Side-chain changes in a minibinder against a Methanosarcina barkeri protein

The target was the uncharacterized protein in the nifH2 5' region of Methanosarcina barkeri.

Target sequence: MIPEASYDVVVVGAGPAGSTAAMYAAKNGASVLLLDKKREIGSPIQCAGFLPDASEVQALLREAMLPDTLKNYPDSCVLQRIDNQRIFTPNCNIKEFAVRGAVLDRCRYDQFLAEQAARAGAELMIKTRVTKIEGTTVETSGVFGKYRIKAKAIIGADGPNSLVAKSKGLALTSGSRETRLLSNTR

Starting sequence of the 72-residue minibinder: DEEYPIMTVYLKWKDEDGENEEGYFMKAAKSKDDEDRVKKRAKRFADEAKKRGVDAKLKESNPKDGKSKWLN

Modelled complex:
């Protein structure tokens, strides 16, 4: 019953990348299930992250369509407004330049992004671990026990040791904020 | 561009970490016709939790003013 037996898209990991992917998939009419194994989105609390103002990003990426959530997020996510940035060069010099932006509370920002996915129509379930992926079937374990869910597409956004990526023969070695999309799981 | 309330089911349970209460399930309607379905789905989730001995509370959050309403 909850979750349903099948979804168009199952997103594993409700961090910024996963929540944003879920939001846009739901906006395009897909049935979306967004899962996270943690008790609380944005936990544990990480170091605050700098997010440049959308105008700064747009100036660098003139042809890009920026996500709405880069432009619009609550003031409650902001720890500090910044108008300068320092870069330490390999020669130990300091360069300063004007870059407007905000240092964000990542816990609150991650929660805001997950809420935007829900508003777009995605279903979010926390404390639900993906235990196995077999073809188009995702096995999960949560508060109500185990479920098997059919998915047309499975998006792994749960970090560099992603079960989704490993189950498809992909290994994420960079450890960056990016997660590889597996589009051939249907 | 209408935003509809988010239905959140809060579960309260005990485990090795102690007592917990978290927003476990969230969903918003995509249209006015969908509101009733979403409320019923969230209520059914909360009822299933109660059958299993998990305390559950249902919250409706208004997107336009941020105010929330507990339904049980």

All structures and binding effects described here came from computed predictions rather than measurements.

The first candidate changed K to T at position 30, F to V at position 45 and D to T at position 65. Predicted affinity went up. In a binder loop, K30 had hydrogen-bonded to the backbone of target A26 and rested on target G121, whereas threonine only grazed the surface. In the binder's helix, F45 had covered target I2, M125 and F144, of which valine kept only I2. Loop position 65 made no lasting contact either way. These reduced contacts did not explain the gain, and no single change could be credited. All three were carried forward.

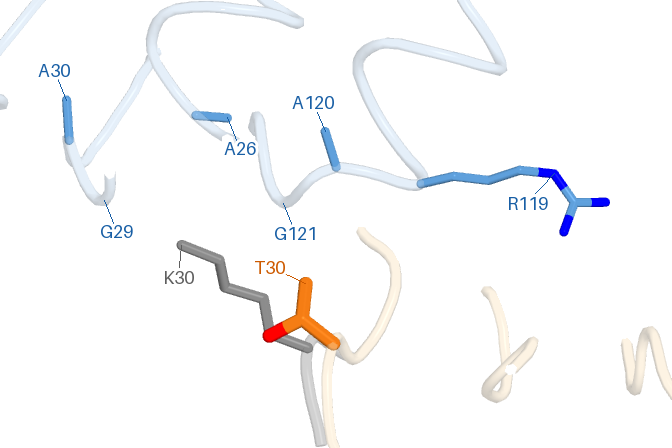
K to T at position 30 near target A26, R119, A120 and G121, with the old side chain gray, the new one orange and target residues blue. Only one of the repeated predictions is pictured each time, with dashes for its possible hydrogen bonds; the text follows the consensus of the predictions, so the two can differ.

The next candidate changed Y to F at position 24, in the binder's second strand. Against the best design so far, its predicted effect on binding was negligible. Both rings lay against target M125 and F144, phenylalanine also met target I126 and V143, and the backbone hydrogen bond with I126 persisted. The hydroxyl appeared dispensable, but tyrosine stayed.

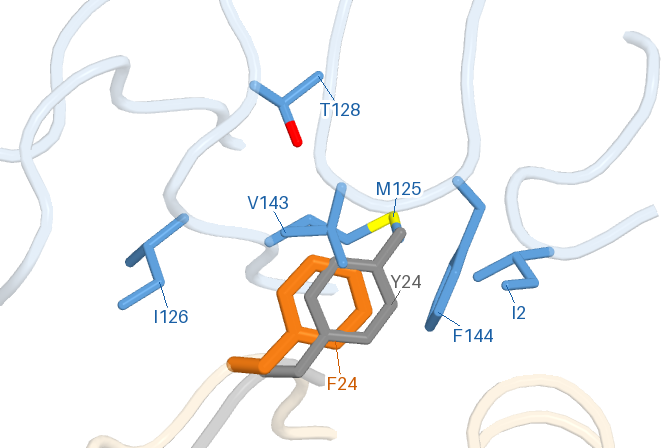
Y to F at position 24, with target M125, I126, V143 and F144.

With V to W at position 45, affinity was expected to decrease. Tryptophan reached beyond target I2 to P3, M125 and F144, while binder F25 lost its contact with M125. The bulky indole may have competed with its neighbor for the same nonpolar surface. Valine was retained.

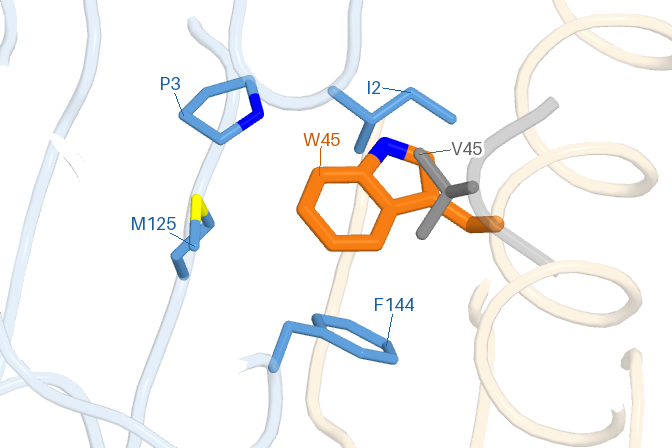
V to W at position 45, with target I2, P3, M125 and F144.

For predicted binding, E to W at position 48 was harmful. This helix position had touched target I2, and tryptophan added target F144 and Y147. Elsewhere, salt bridges from binder E3 to target R119 and from binder R44 to target E4 disappeared. The extra aromatic contact perhaps failed to repay the cost of accommodating so large a ring, and the change was dropped.

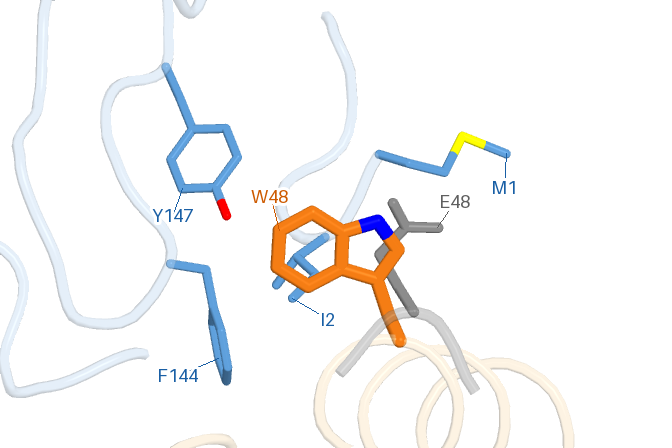
E to W at position 48, with target I2, F144 and Y147.

Changing R to W at position 52, further along the helix, sent predicted affinity down. Arginine had both lain against target F144 and hydrogen-bonded to its backbone. Tryptophan kept only the packing, which suggested that arginine's flexible stem and hydrogen-bonding tip were useful together. Arginine stayed.

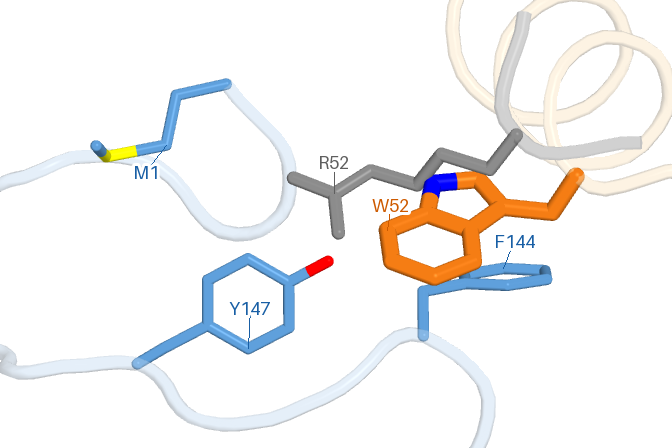
R to W at position 52, with target M1, F144 and Y147.

The computed effect of Y to I at position 24 on binding was essentially nil. Isoleucine gave up target M125 but kept contact with target F144 and the backbone hydrogen bond with target I126. Main-chain pairing, which needs no particular side chain, probably mattered more here than an aromatic ring. The change was not kept.

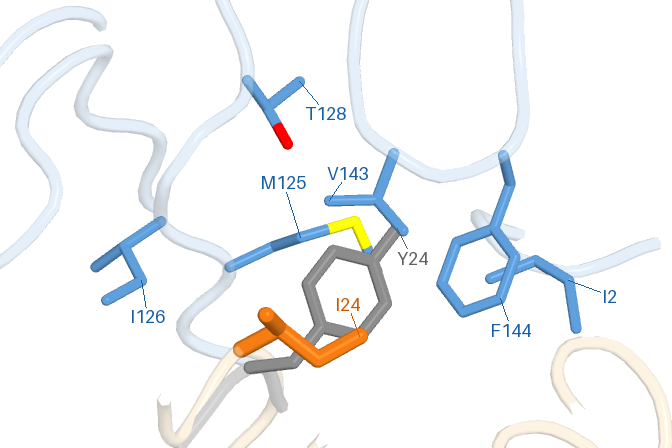
Y to I at position 24, with target M125, I126 and F144.

In the case of T to Q at position 30, affinity was predicted to decrease slightly. Where threonine had skimmed the surface, the longer glutamine rested on target G121 and hydrogen-bonded to the backbone of target R119. Holding a flexible polar side chain in place may have cost more than the bond returned. Threonine remained.

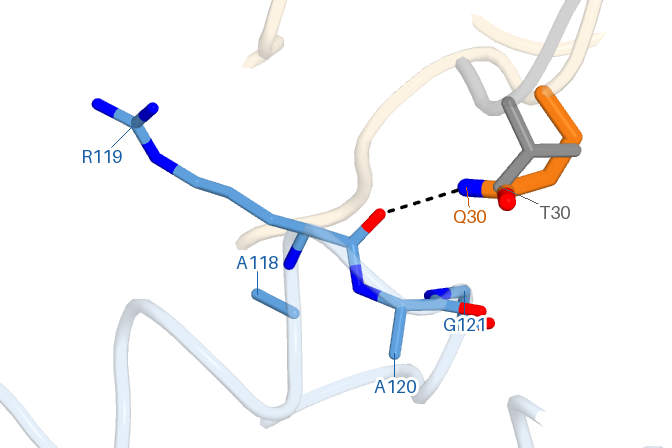
T to Q at position 30, with target R119, A120 and G121.

For modelled binding, E to Y at position 48 was inconsequential. Tyrosine kept the contact with target I2, added target F144 and hydrogen-bonded to target Y147. Its smaller ring and polar hydroxyl might explain why it was tolerated better than tryptophan, but it did not displace glutamate.

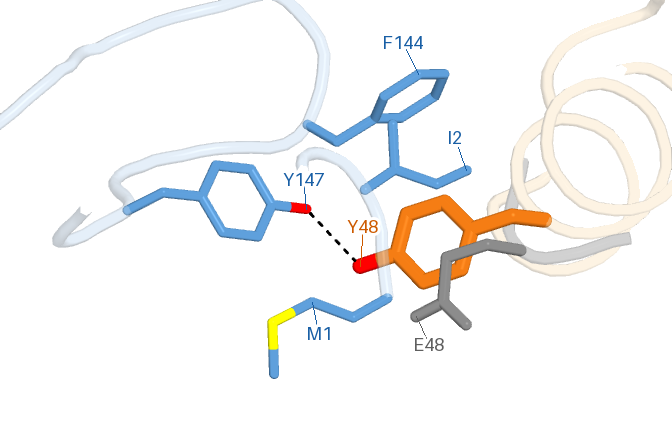
E to Y at position 48, with target I2, F144 and Y147.

Another candidate changed L to F at position 11, in the binder's first strand. Predicted affinity rose sharply. Leucine had touched target V143 and F144, and phenylalanine held both while extending to target M125. Binder W13 also gained contact with V143, and binder E21 formed a salt bridge with target K127. The broad, flat ring probably fitted this hydrophobic patch more fully. This became the best design so far.

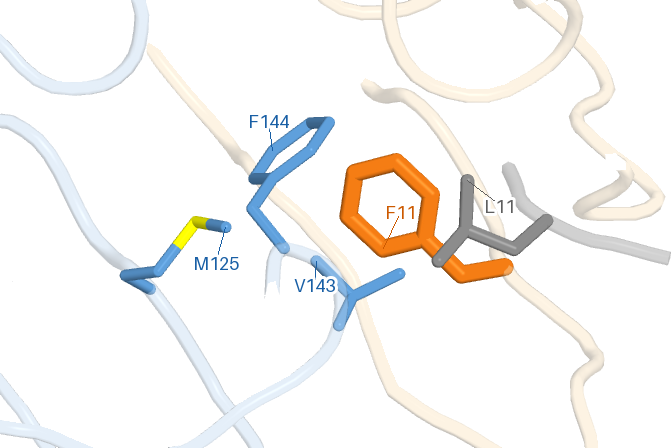
L to F at position 11, with target M125, V143 and F144.

The following candidate combined E to W at position 21, V to Y at position 45 and V to I at position 54. Its predicted effect on binding was neutral. In the second strand, tryptophan replaced the salt bridge to target K127 with packing. Tyrosine added target M125 to the contacts of position 45 while binder F11 lost it, and loop position 54 stayed on target V143. Contacts seemed mostly to have been traded, and none of the changes was kept.

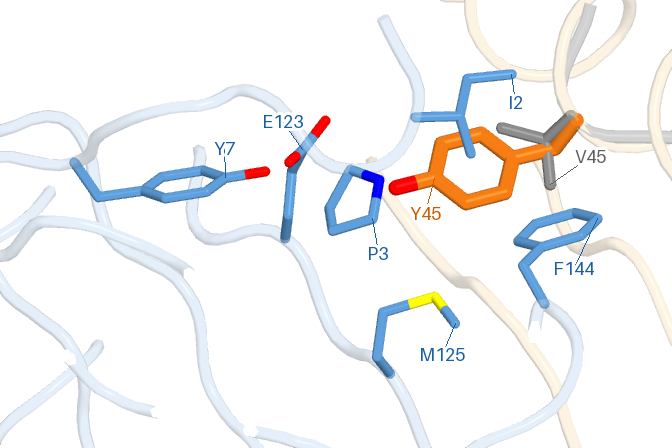
V to Y at position 45, with target I2, M125 and F144.

Given Y to F at position 10, E to Q at position 21 and S to F at position 61, affinity was expected to increase slightly. Glutamine exchanged the salt bridge with target K127 for a hydrogen bond, so a charge did not appear necessary there. Binder strand positions 10 and 61 had no stable target contact before or after. They might have acted through the binder's own fold, but the source of the gain remained unclear. This became the best design so far.

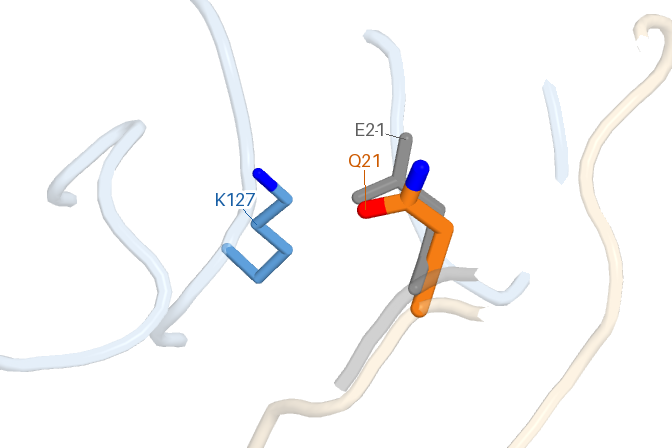
E to Q at position 21, with target K127.

For predicted binding, F to N at position 25 made little difference. This second-strand phenylalanine had lain across target E123 and M125. Asparagine still touched M125 and hydrogen-bonded to E123 and the backbone of target L124, while binder K27 lost its salt bridge to E123. The gains and losses plausibly cancelled, and phenylalanine stayed.

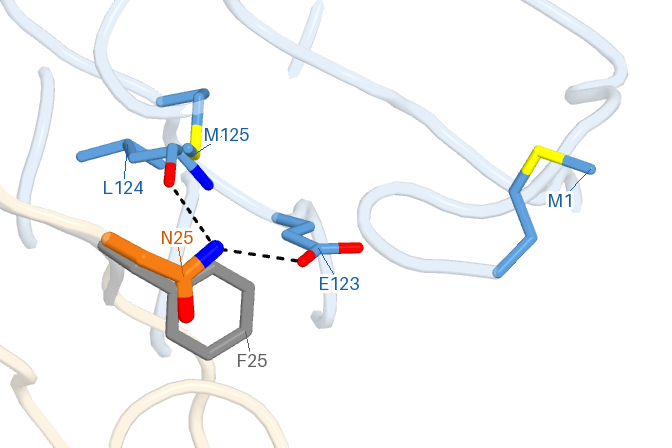
F to N at position 25, with target E123, L124 and M125.

Next came F to Y at position 11, R to Y at position 52 and V to M at position 54. Predicted affinity fell steeply. All three positions kept their contacts at target V143 or F144, including the hydrogen bond from position 52, and binder Y11 added one to the backbone of target I126. Binder E22, however, lost its salt bridge with target R39 and sat near the like-charged target E40. That repulsion, or the loss of arginine itself, may have contributed, although no one change could be blamed. The set was discarded.

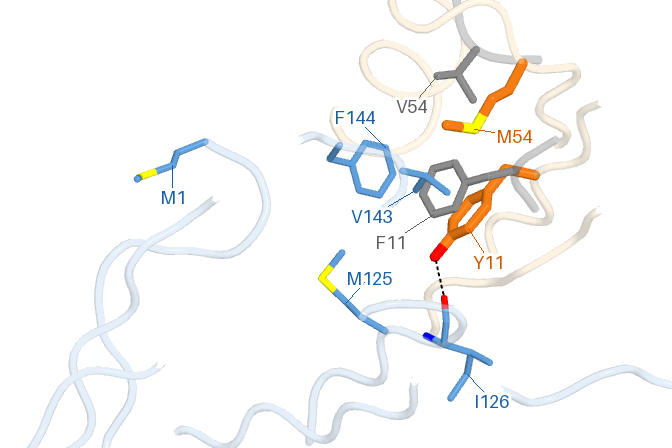
F to Y at position 11 and V to M at position 54, with target M125, I126, V143 and F144.

For Y to M at position 24, R to Y at position 41 and V to L at position 54, the computed effect on binding was strongly unfavorable. Methionine preserved the backbone pairing with target I126, while leucine scarcely reached target V143. From the helix, binder R41 had formed salt bridges with target E4 and E123. Tyrosine touched both and hydrogen-bonded to E123, but could not complement their charges. This was a plausible but unproven cause, and the changes were dropped.

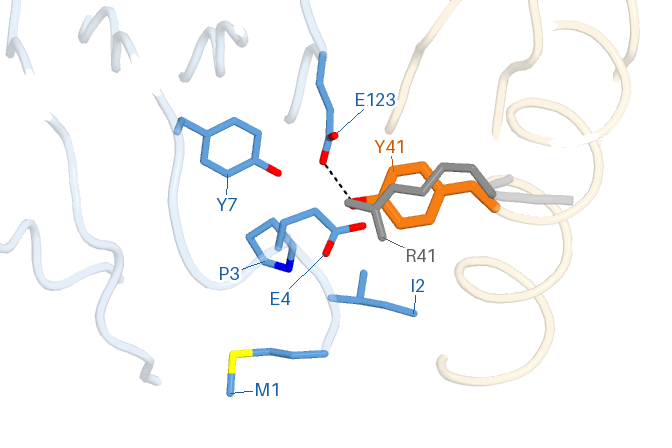
R to Y at position 41, with target E4, Y7 and E123.

With R to K at position 41, V to F at position 45 and R to K at position 52, affinity was predicted to decrease. Binder K41 bridged to target E123 but not E4, and binder K52 touched target F144 without bonding to its backbone. Phenylalanine met target M125 and F144, where valine had made little contact. Lysine preserves charge but lacks arginine's broad array of hydrogen-bond donors, which may have mattered at either site. Nothing was carried forward.

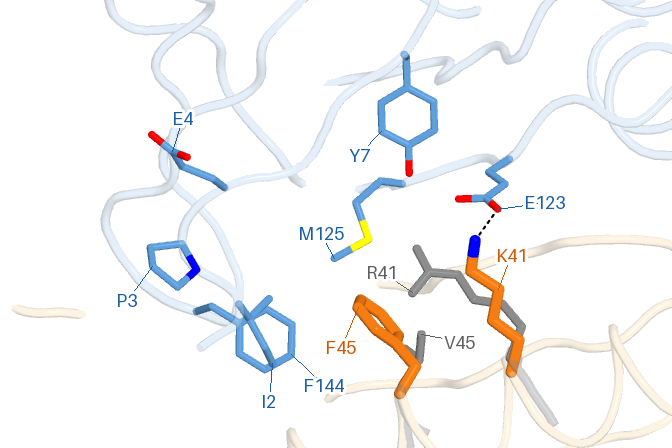
R to K at position 41 and V to F at position 45, with target E4, E123, M125 and F144.

For modelled binding, the combination of I to K at position 6, F to Y at position 11 and V to F at position 45 was inconsequential. In the first strand, isoleucine had rested on target E115 and R119, whereas lysine left R119 and formed a salt bridge with E115. Tyrosine again bonded to the backbone of target I126 but lost target F144, and phenylalanine covered target I2, M125 and F144. The set was not adopted, but it suggested that neither binder Y11 nor F45 alone explained the earlier losses, unless its partners compensated here.

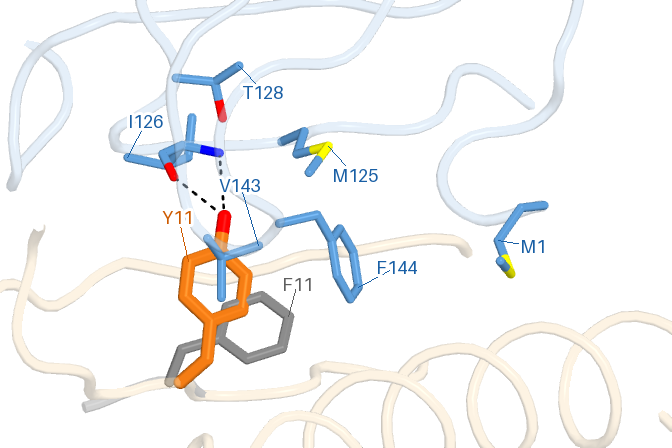
F to Y at position 11, with target I126, V143 and F144.

A further candidate changed W to M at position 13, R to V at position 41 and A to Y at position 49. Predicted affinity dropped sharply. In the first strand, tryptophan had spanned target K127, G142 and V143, of which methionine kept only V143. Valine touched target P3 and gave up both of arginine's salt bridges. In the helix, alanine had met only target F144, while tyrosine added target M125, V143 and a hydrogen bond to the backbone of target M1. Lost charge pairing, lost aromatic surface or crowding could each have contributed, and the changes were rejected.

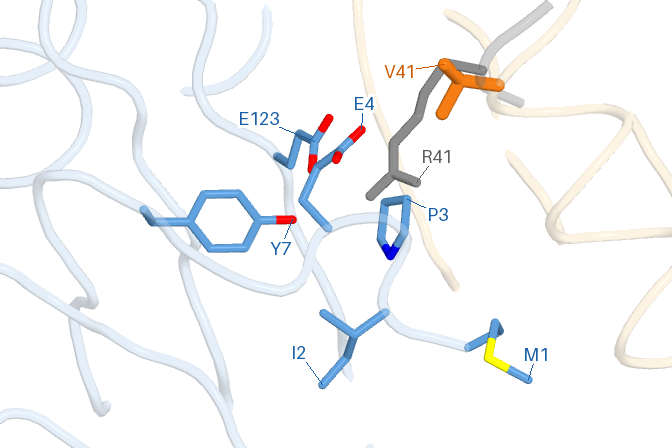
R to V at position 41, with target P3, E4 and E123.

The best design overall carried Y to F at position 10, L to F at position 11, E to Q at position 21, K to T at position 30, F to V at position 45, S to F at position 61 and D to T at position 65. Its predicted binding was far better than that of the starting design, and its interface was modelled with confidence.

Final sequence: DEEYPIMTVFFKWKDEDGENQEGYFMKAATSKDDEDRVKKRAKRVADEAKKRGVDAKLKEFNPKTGKSKWLN

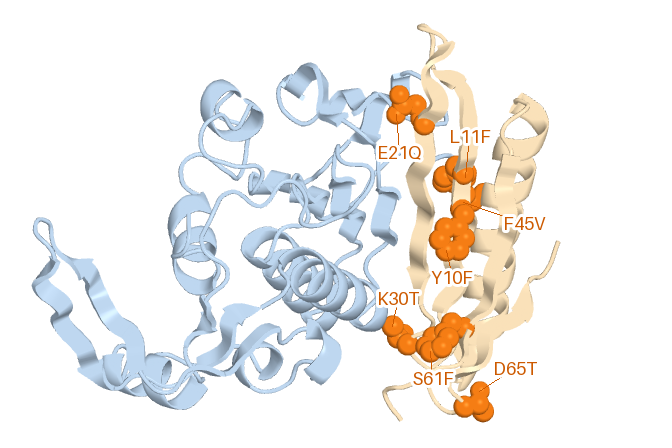
The final complex, with the target pale blue, the binder pale orange and the side chains that differ from the start as orange spheres.

Taken together, the predictions favored a binder whose second strand paired through the backbone of positions 24 and 26 with target I126 and L124, and whose nonpolar side chains covered the target patch of M125, V143 and F144. Phenylalanine at binder position 11 gave the clearest gain, with binder W13, A49 and V54 sharing that surface. The predictions also favored arginine at position 52, against target F144 and its backbone, and at position 41, between target E4 and E123, although the evidence for position 41 came only from combined changes. Binder positions 21, 24 and 25 tolerated quite different side chains. The changes to avoid, by these predictions, were replacing either arginine, placing tryptophan at positions 45 or 48 and, more mildly, placing glutamine at position 30, even where the new side chain added contacts.